Scientist: Which surface of the target does this binder cover? It is a nanobody against a 3-hydroxylacyl-ACP dehydratase from Rhodoferax.

Target sequence: MTIDRAWIQRHIPHQGTMCLLEVVKQWDDTSIQCLAHNHVALDNPLRNTHGLPISAGIEYAAQAMAVHGALLAPVDQLPEVGYLTSVRNVQWWTPRLDNVGAEITIQATRISGNEVSLLYEFSVLCHERLLLRGRAGVMVKPPASPQNLLAPLA

Starting binder: QVQLQESGGGLVQAGGSLRLSCAVSGSSVSSSLMGWYRQAPGKQREFVASIFGLLSPIYRDSVKGRFTISRDNAKNTVYLQMNSLKPEDTAVYYCNAIDFGGEEGGTEQDYWGQGTQVTVSS

Predicted starting complex, target first:
Amino acid sequence: MTIDRAWIQRHIPHQGTMCLLEVVKQWDDTSIQCLAHNHVALDNPLRNTHGLPISAGIEYAAQAMAVHGALLAPVDQLPEVGYLTSVRNVQWWTPRLDNVGAEITIQATRISGNEVSLLYEFSVLCHERLLLRGRAGVMVKPPASPQNLLAPLA
Amino acid sequence: QVQLQESGGGLVQAGGSLRLSCAVSGSSVSSSLMGWYRQAPGKQREFVASIFGLLSPIYRDSVKGRFTISRDNAKNTVYLQMNSLKPEDTAVYYCNAIDFGGEEGGTEQDYWGQGTQVTVSS
């Protein structure tokens, strides 16, 4: 099943040019692969006077992880999308994304975690050329709970 | 060389407000993962807030709704607006940057400021 940009914009908070992903190419319980073409666009909101810096690739990855969380969520449950709490083991092979080719692929794979904290590996590629990789920590909010009525008992 | 300089700390009564600033040189706040951490005496340093790119800011649960992290790209500065301060917010507050500097073939670099003291009296 193809998950398009309209679906993505309904399920993550990023709208218009701030929604970086164009389509989910494939996904499963632990991984997601997305495509994007706007890294060459002059109206990309992460662009600076020198082009689109490689650090923007982390934003693409974060949105892919958010989309993955939305795809795994139960129907009619809109979790607050997981929060990017750390980025480590980041390596890149180019300083810019805007000159690498017409299409980039964003890959994210969940490698560990529990109900509150998840760890993903991510990568950004152009065709088979690896541009950026890293690991990201994501904090996942549990569903809403009425437990605030019990807080004063201690 | 990347340098982070915090300011805006001080003594304030409970319920009051402070605004911390972190001026950054040698790197861009717009392309870095910027964060605030705090450390009270005898405790481990703990996460307070972070901001990166277009993502929604992240807050420690105990400060959510009271603290706001923000960024001014033109001044290359990150702020922490702290409202409704409580005595338990007393700590040294540190600015942190994870820099993804743009040289071909690089890895992330982690930078810390020297800290600014915040003291909330009851």

Colleague: It covers a helical stretch around target Ile58 and Glu59, neighboring loops, and a run of strand and loop from Tyr83 to Trp93. Numbering is sequential along each chain, not by an antibody scheme. All the structures and binding outcomes here are computed, and none is measured.

Scientist: Taking the starting binder as the parent sequence, would Phe100Trp hurt its grip on the target?

Colleague: Yes, it is predicted to weaken binding. Binder Phe100, in CDR3, sits against target Ser55, Ile58, Val87, Val90 and Trp92. Tryptophan keeps the hydrophobic partners but loses Ser55, so the larger ring may fit this patch less well.

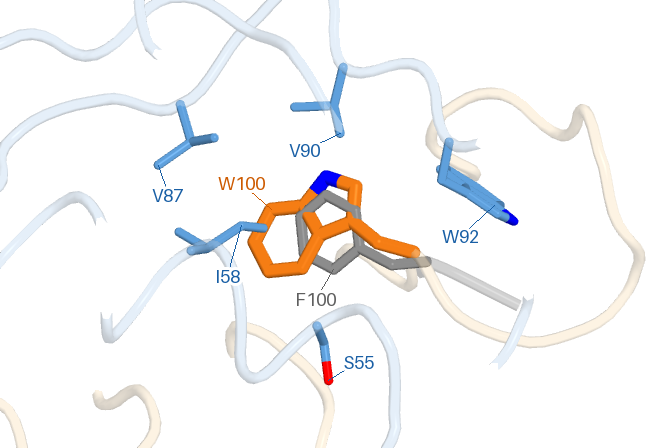
Phe100Trp beside target Ser55, Ile58, Val87, Val90 and Trp92, with the old side chain gray, the new one orange and target residues blue. In every panel, a dashed line is a polar contact in that particular model; a bond that most other predictions lack is treated as absent in the text.

Scientist: Is Ile58Val + Gly106Tyr a gain-of-affinity pair?

Colleague: No, it reduces predicted affinity. In CDR2, binder Ile58 touches target Tyr83, Leu84 and Thr85, while valine reaches only Thr85. In CDR3, Tyr106 rests against target Trp92 but loses glycine's backbone hydrogen bond to it. The binder shifts, and its Glu103 also loses a hydrogen bond to Trp92. Either substitution could be responsible.

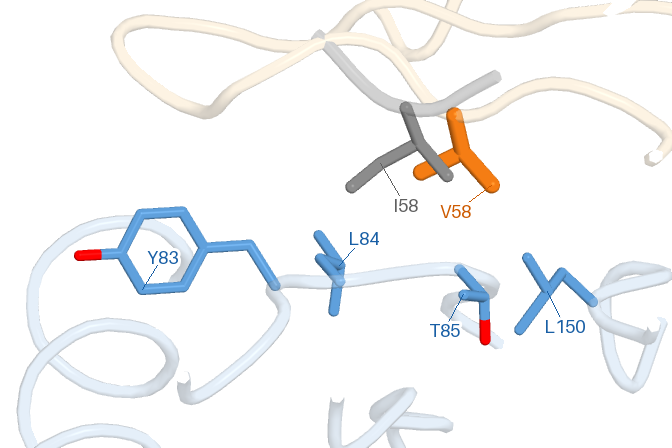
Ile58Val with target Tyr83, Leu84, Thr85 and Leu150.

Scientist: Does Leu54Gln + Gly106Leu reduce affinity?

Colleague: Yes, predicted affinity falls sharply, and the mutant has no reliable docked position. Binder Leu54, in CDR2, lies against target Met18, Pro45, Leu46 and Glu59, with backbone hydrogen bonds to His14 and Glu59. A polar glutamine may suit that largely greasy site poorly, or leucine may disturb the backbone pairing at binder position 106.

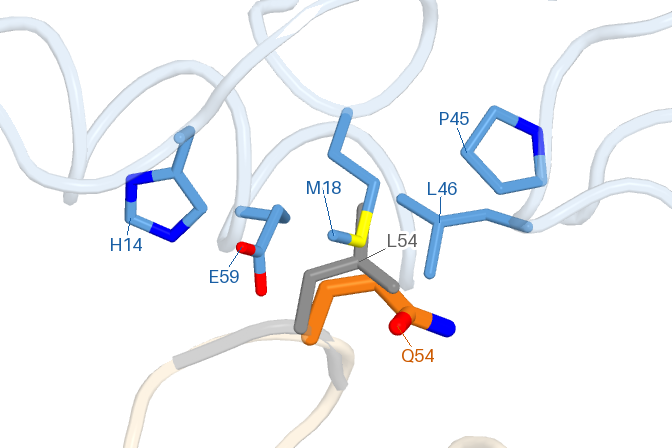
Leu54Gln, laid onto the parent's pose, with target His14, Met18, Pro45, Leu46 and Glu59.

Scientist: Can you tell me whether Gly53Asp + Gly101Ser improves or worsens binding?

Colleague: It worsens predicted binding greatly, leaving the binder's placement uncertain. In the parent, Gly53 in CDR2 only grazes target Leu46 and Glu59, and Gly101 in CDR3 grazes target Trp92. Aspartate could be repelled by Glu59, though serine might also restrict CDR3.

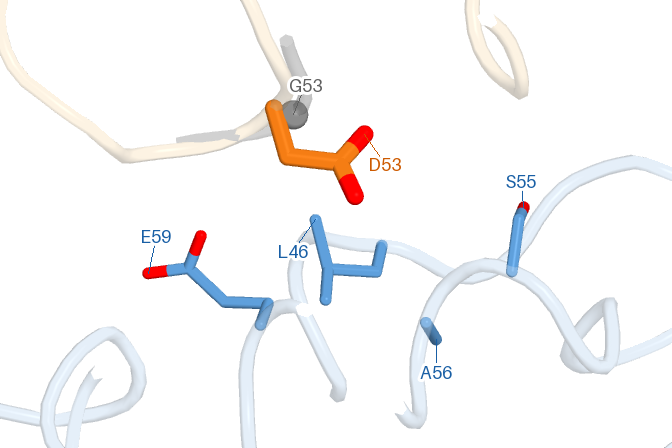
Gly53Asp with target Leu46, Ser55, Ala56 and Glu59.

Scientist: Should I prioritize Glu104Met when choosing which binders to make?

Colleague: No, predicted binding falls. This CDR3 residue goes from touching target Trp93 and Pro95 to touching Trp93 and Thr94. That small exchange doesn't clearly explain the decline.

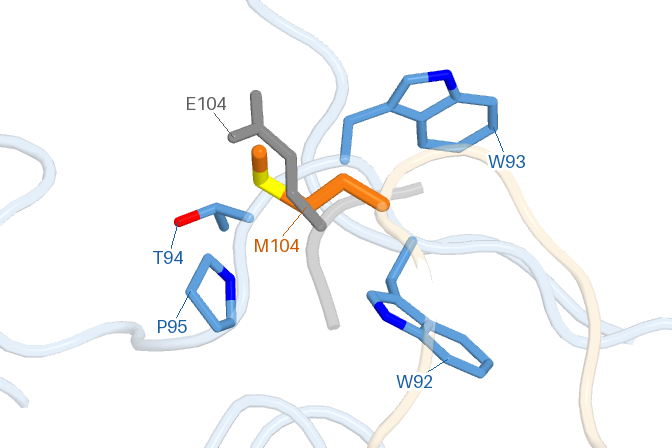
Glu104Met with target Trp92, Trp93, Thr94 and Pro95.

Scientist: True or false: the Gly105Arg mutant binds less tightly than the parent sequence.

Colleague: False; modelled binding is roughly equal. Binder Gly105, in CDR3, pairs backbone to backbone with target Trp92. Arginine loses that bond but lies against target Trp93, while binder Glu104 gains a backbone bond with target Thr94. The changes may cancel, and the parent sequence stays.

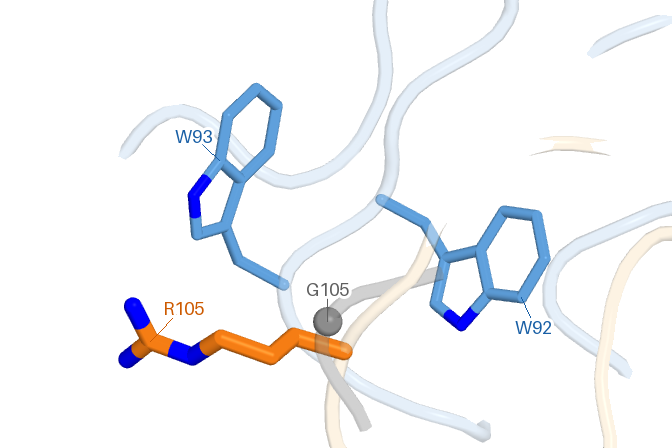
Gly105Arg with target Trp92 and Trp93.

Scientist: Would Gly105Tyr hurt the binder's grip?

Colleague: No, binding is expected to hold steady. Tyrosine also trades the Trp92 bond for contact with target Trp93, and hydrogen bonds to target Gln91. Binder Glu104 again pairs with target Thr94, while binder Ile58 loses target Tyr83. Position 105 seems to accept bulk without profiting, so glycine remains.

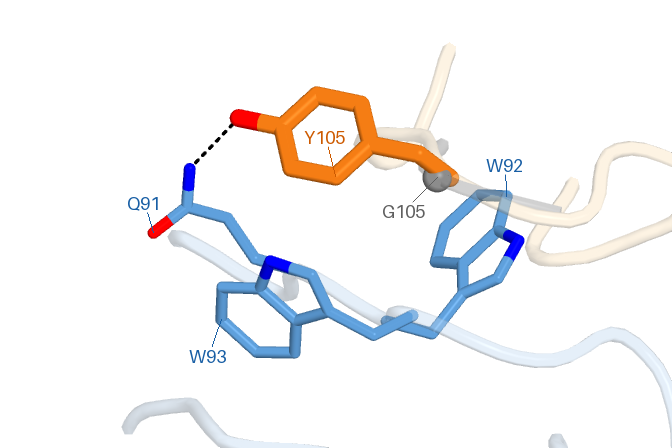
Gly105Tyr with target Gln91, Trp92 and Trp93.

Scientist: Does Phe52Val + Phe100Ile bring a gain in affinity?

Colleague: No, predicted affinity drops, and no dependable binding arrangement emerges. Both binder phenylalanines, in CDR2 and CDR3, touch target Ile58. Smaller, branched side chains may leave that hydrophobic surface poorly covered, but their separate effects are unknown.

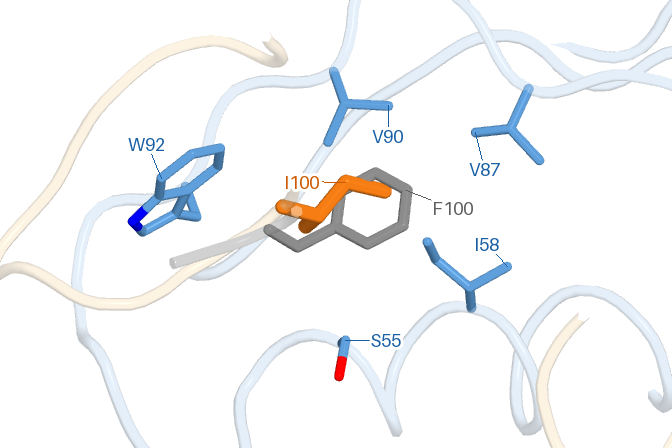
Phe100Ile with target Ser55, Ile58, Val87, Val90 and Trp92.

Scientist: Does Ser31Thr + Ile58Ala reduce affinity?

Colleague: No, computed affinity increases, and this mutant becomes the parent sequence. In CDR1, Ser31 only brushes target Ser55, whereas threonine, with its extra methyl, rests on target Pro53. Binder Ala58 keeps target Tyr83 but gives up Leu84 and Thr85, and binder Ser56 now meets Tyr83 too. CDR2 may settle differently, though neither substitution can take the credit alone.

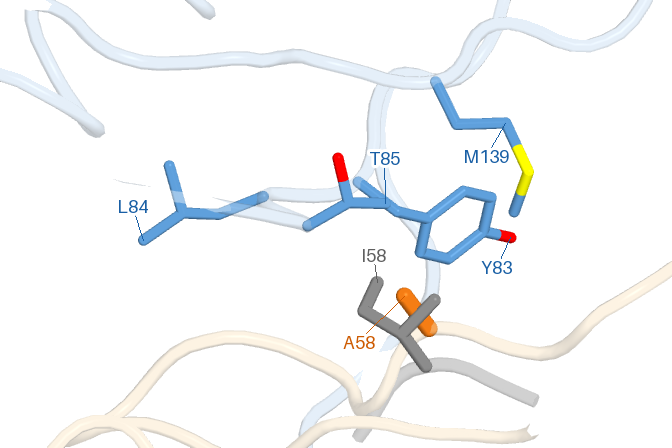
Ile58Ala with target Tyr83, Leu84, Thr85 and Met139.

Scientist: Does Gly53Thr + Glu108Leu improve or worsen binding?

Colleague: It makes predicted binding far worse, with no trustworthy placement. Binder Glu108, in CDR3, lies against target Arg88 and Val90 and hydrogen bonds to the backbone of Asn89 and Val90. Leucine's side chain cannot make hydrogen bonds, a plausible cost. Threonine's branching might also fit badly near target Leu46 and Glu59.

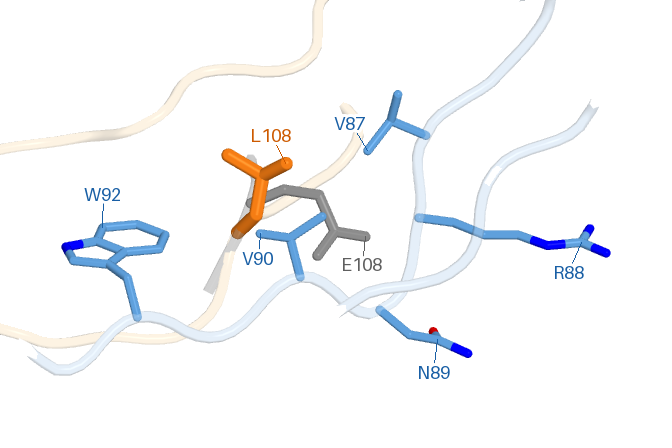
Glu108Leu with target Val87, Arg88, Asn89, Val90 and Trp92.

Scientist: Should I prioritize Ser56Arg + Phe100His?

Colleague: No, predicted binding falls steeply, and the mutant cannot be placed with confidence. Histidine brings a more polar ring to the hydrophobic patch around target Val87, Val90 and Trp92. Arginine puts a long, charged side chain where CDR2's serine meets target Tyr83. Either could be the trouble.

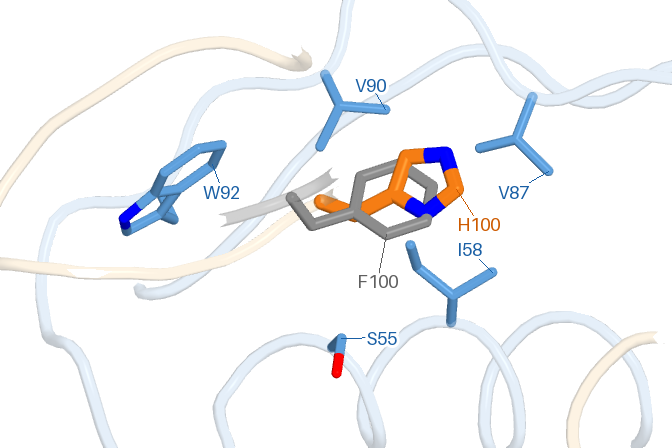
Phe100His with target Ser55, Ile58, Val87, Val90 and Trp92.

Scientist: True or false: Ser56Leu + Asp110Glu binds less tightly than the parent sequence.

Colleague: False; it is predicted to bind more tightly, and both substitutions carry forward. Binder Leu56 keeps the contact with target Tyr83, and Glu110 in CDR3 keeps the salt bridge with target Arg88. With the partners unchanged, the gain might come from more nonpolar surface against the ring, from glutamate's longer reach, or both.

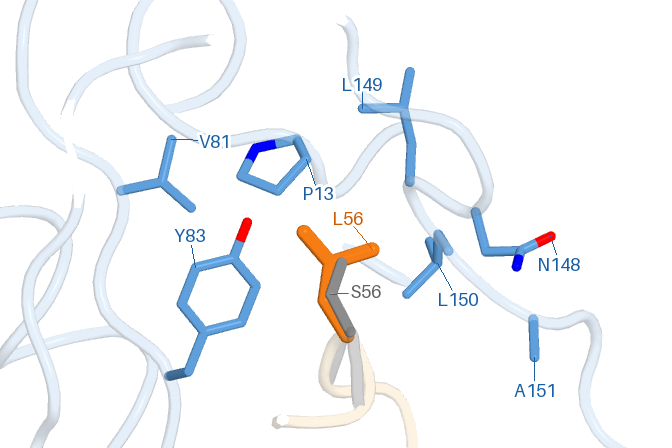
Ser56Leu with target Pro13, Val81, Tyr83 and Asn148 through Ala151.

Scientist: Would Leu54Ile + Asp99Tyr hurt the grip?

Colleague: No, modelled binding stays about level, so the parent sequence stands. Binder Ile54 retains the backbone bonds and still touches target Met18 and Leu46, exchanging side-chain contact with Pro45 and Glu59 for His14 and Leu20. In CDR3, Asp99 hardly reaches target Trp92, and tyrosine finds no lasting partner. In the framework, Phe47 gains target Met139 and Lys64 is no longer close to the like-charged target Lys141. A similar hydrophobic residue seems acceptable at 54.

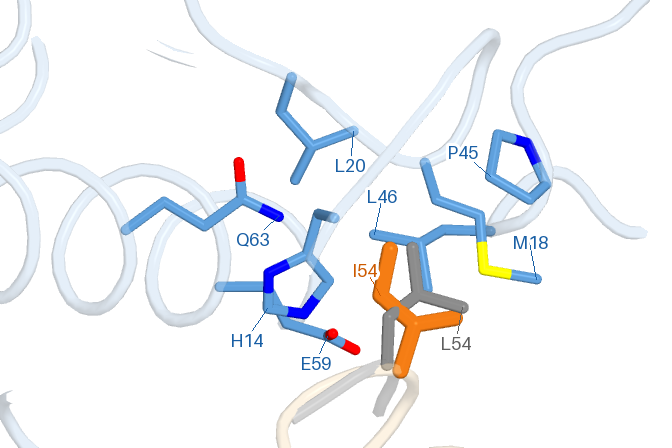
Leu54Ile with target His14, Met18, Leu20, Pro45, Leu46, Glu59 and Gln63.

Scientist: Is Gly53Tyr a gain-of-affinity substitution?

Colleague: Yes, predicted affinity improves, making this the new parent sequence. Where glycine scarcely met the target, tyrosine lies against target Leu46, Ser55, Ala56 and Glu59 and hydrogen bonds to Ser55. Binder Thr31 gains a backbone bond to that serine as binder Phe52 loses contact with it, and binder Ile98 reaches target Val87. The ring appears to fill unused space. Aspartate and threonine here offered no such ring, but each came with another substitution, so neither is a clean comparison.

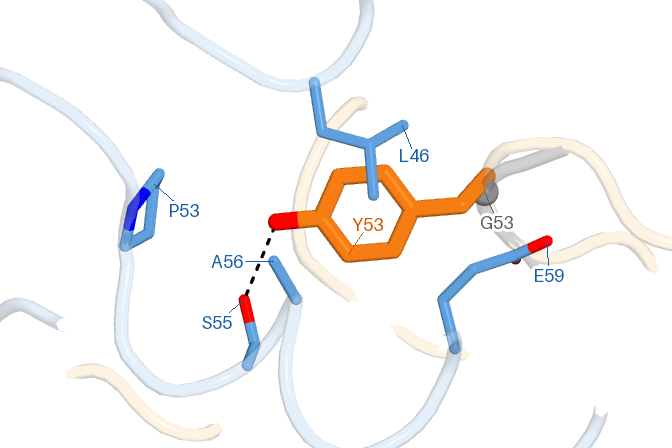
Gly53Tyr with target Leu46, Pro53, Ser55, Ala56 and Glu59.

Scientist: Does Leu54Lys reduce affinity?

Colleague: Yes, computed affinity decreases a great deal. Lysine preserves the backbone bonds to target His14 and Glu59 and still touches Met18, but no longer packs against Leu46 or Glu59, and forms no salt bridge with that glutamate. Binder Tyr53 gains a bond to the backbone of target Ala56, while binder Thr31 loses its bond to target Ser55. The site probably needs hydrophobic filling, which also fits the isoleucine and glutamine mutants.

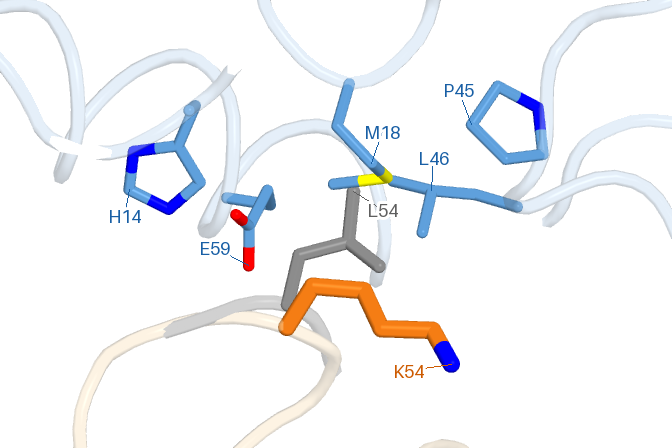
Leu54Lys with target His14, Met18, Pro45, Leu46 and Glu59.

Scientist: Which design comes out best overall?

Colleague: The one carrying Ser31Thr + Gly53Tyr + Ser56Leu + Ile58Ala + Asp110Glu. It is predicted to bind far better than the starting binder, with a confidently modelled interface.

Final sequence: QVQLQESGGGLVQAGGSLRLSCAVSGSSVSTSLMGWYRQAPGKQREFVASIFYLLLPAYRDSVKGRFTISRDNAKNTVYLQMNSLKPEDTAVYYCNAIDFGGEEGGTEQEYWGQGTQVTVSS

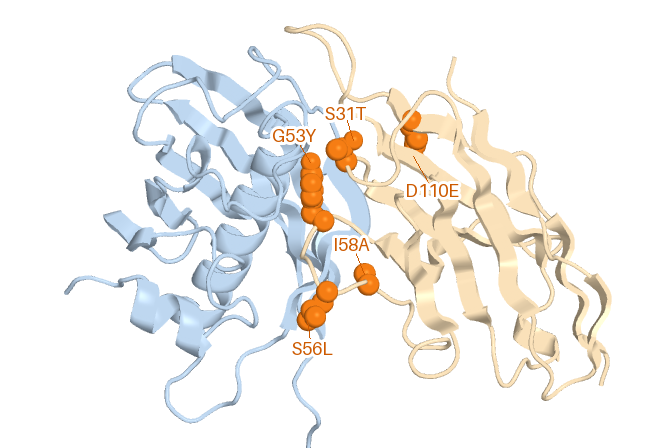
The whole final complex, with the target pale blue, the binder pale orange and side chains that differ from the start as orange spheres.

Scientist: So what does this target want from a binder?

Colleague: The predictions favor a largely hydrophobic CDR2: tyrosine at binder position 53 beside target Leu46 and Ser55, leucine or isoleucine at 54 against target Met18 and Leu46, and the retained Phe52 and Leu55 along the helix. In CDR3 they favor Phe100 on the patch around target Ile58, Val87, Val90 and Trp92, Glu108 bonding to the target backbone, and an acidic residue at 110 facing target Arg88. Binder Thr31 with Ala58, and Leu56 with Glu110, are supported only as pairs.

They argue against lysine at binder position 54, tryptophan at 100 and methionine at 104, and show no benefit from bulk at 105. Replacing binder Phe52, Gly106 or Glu108, or putting isoleucine or histidine at 100, also looks risky, though that evidence comes only from double mutants.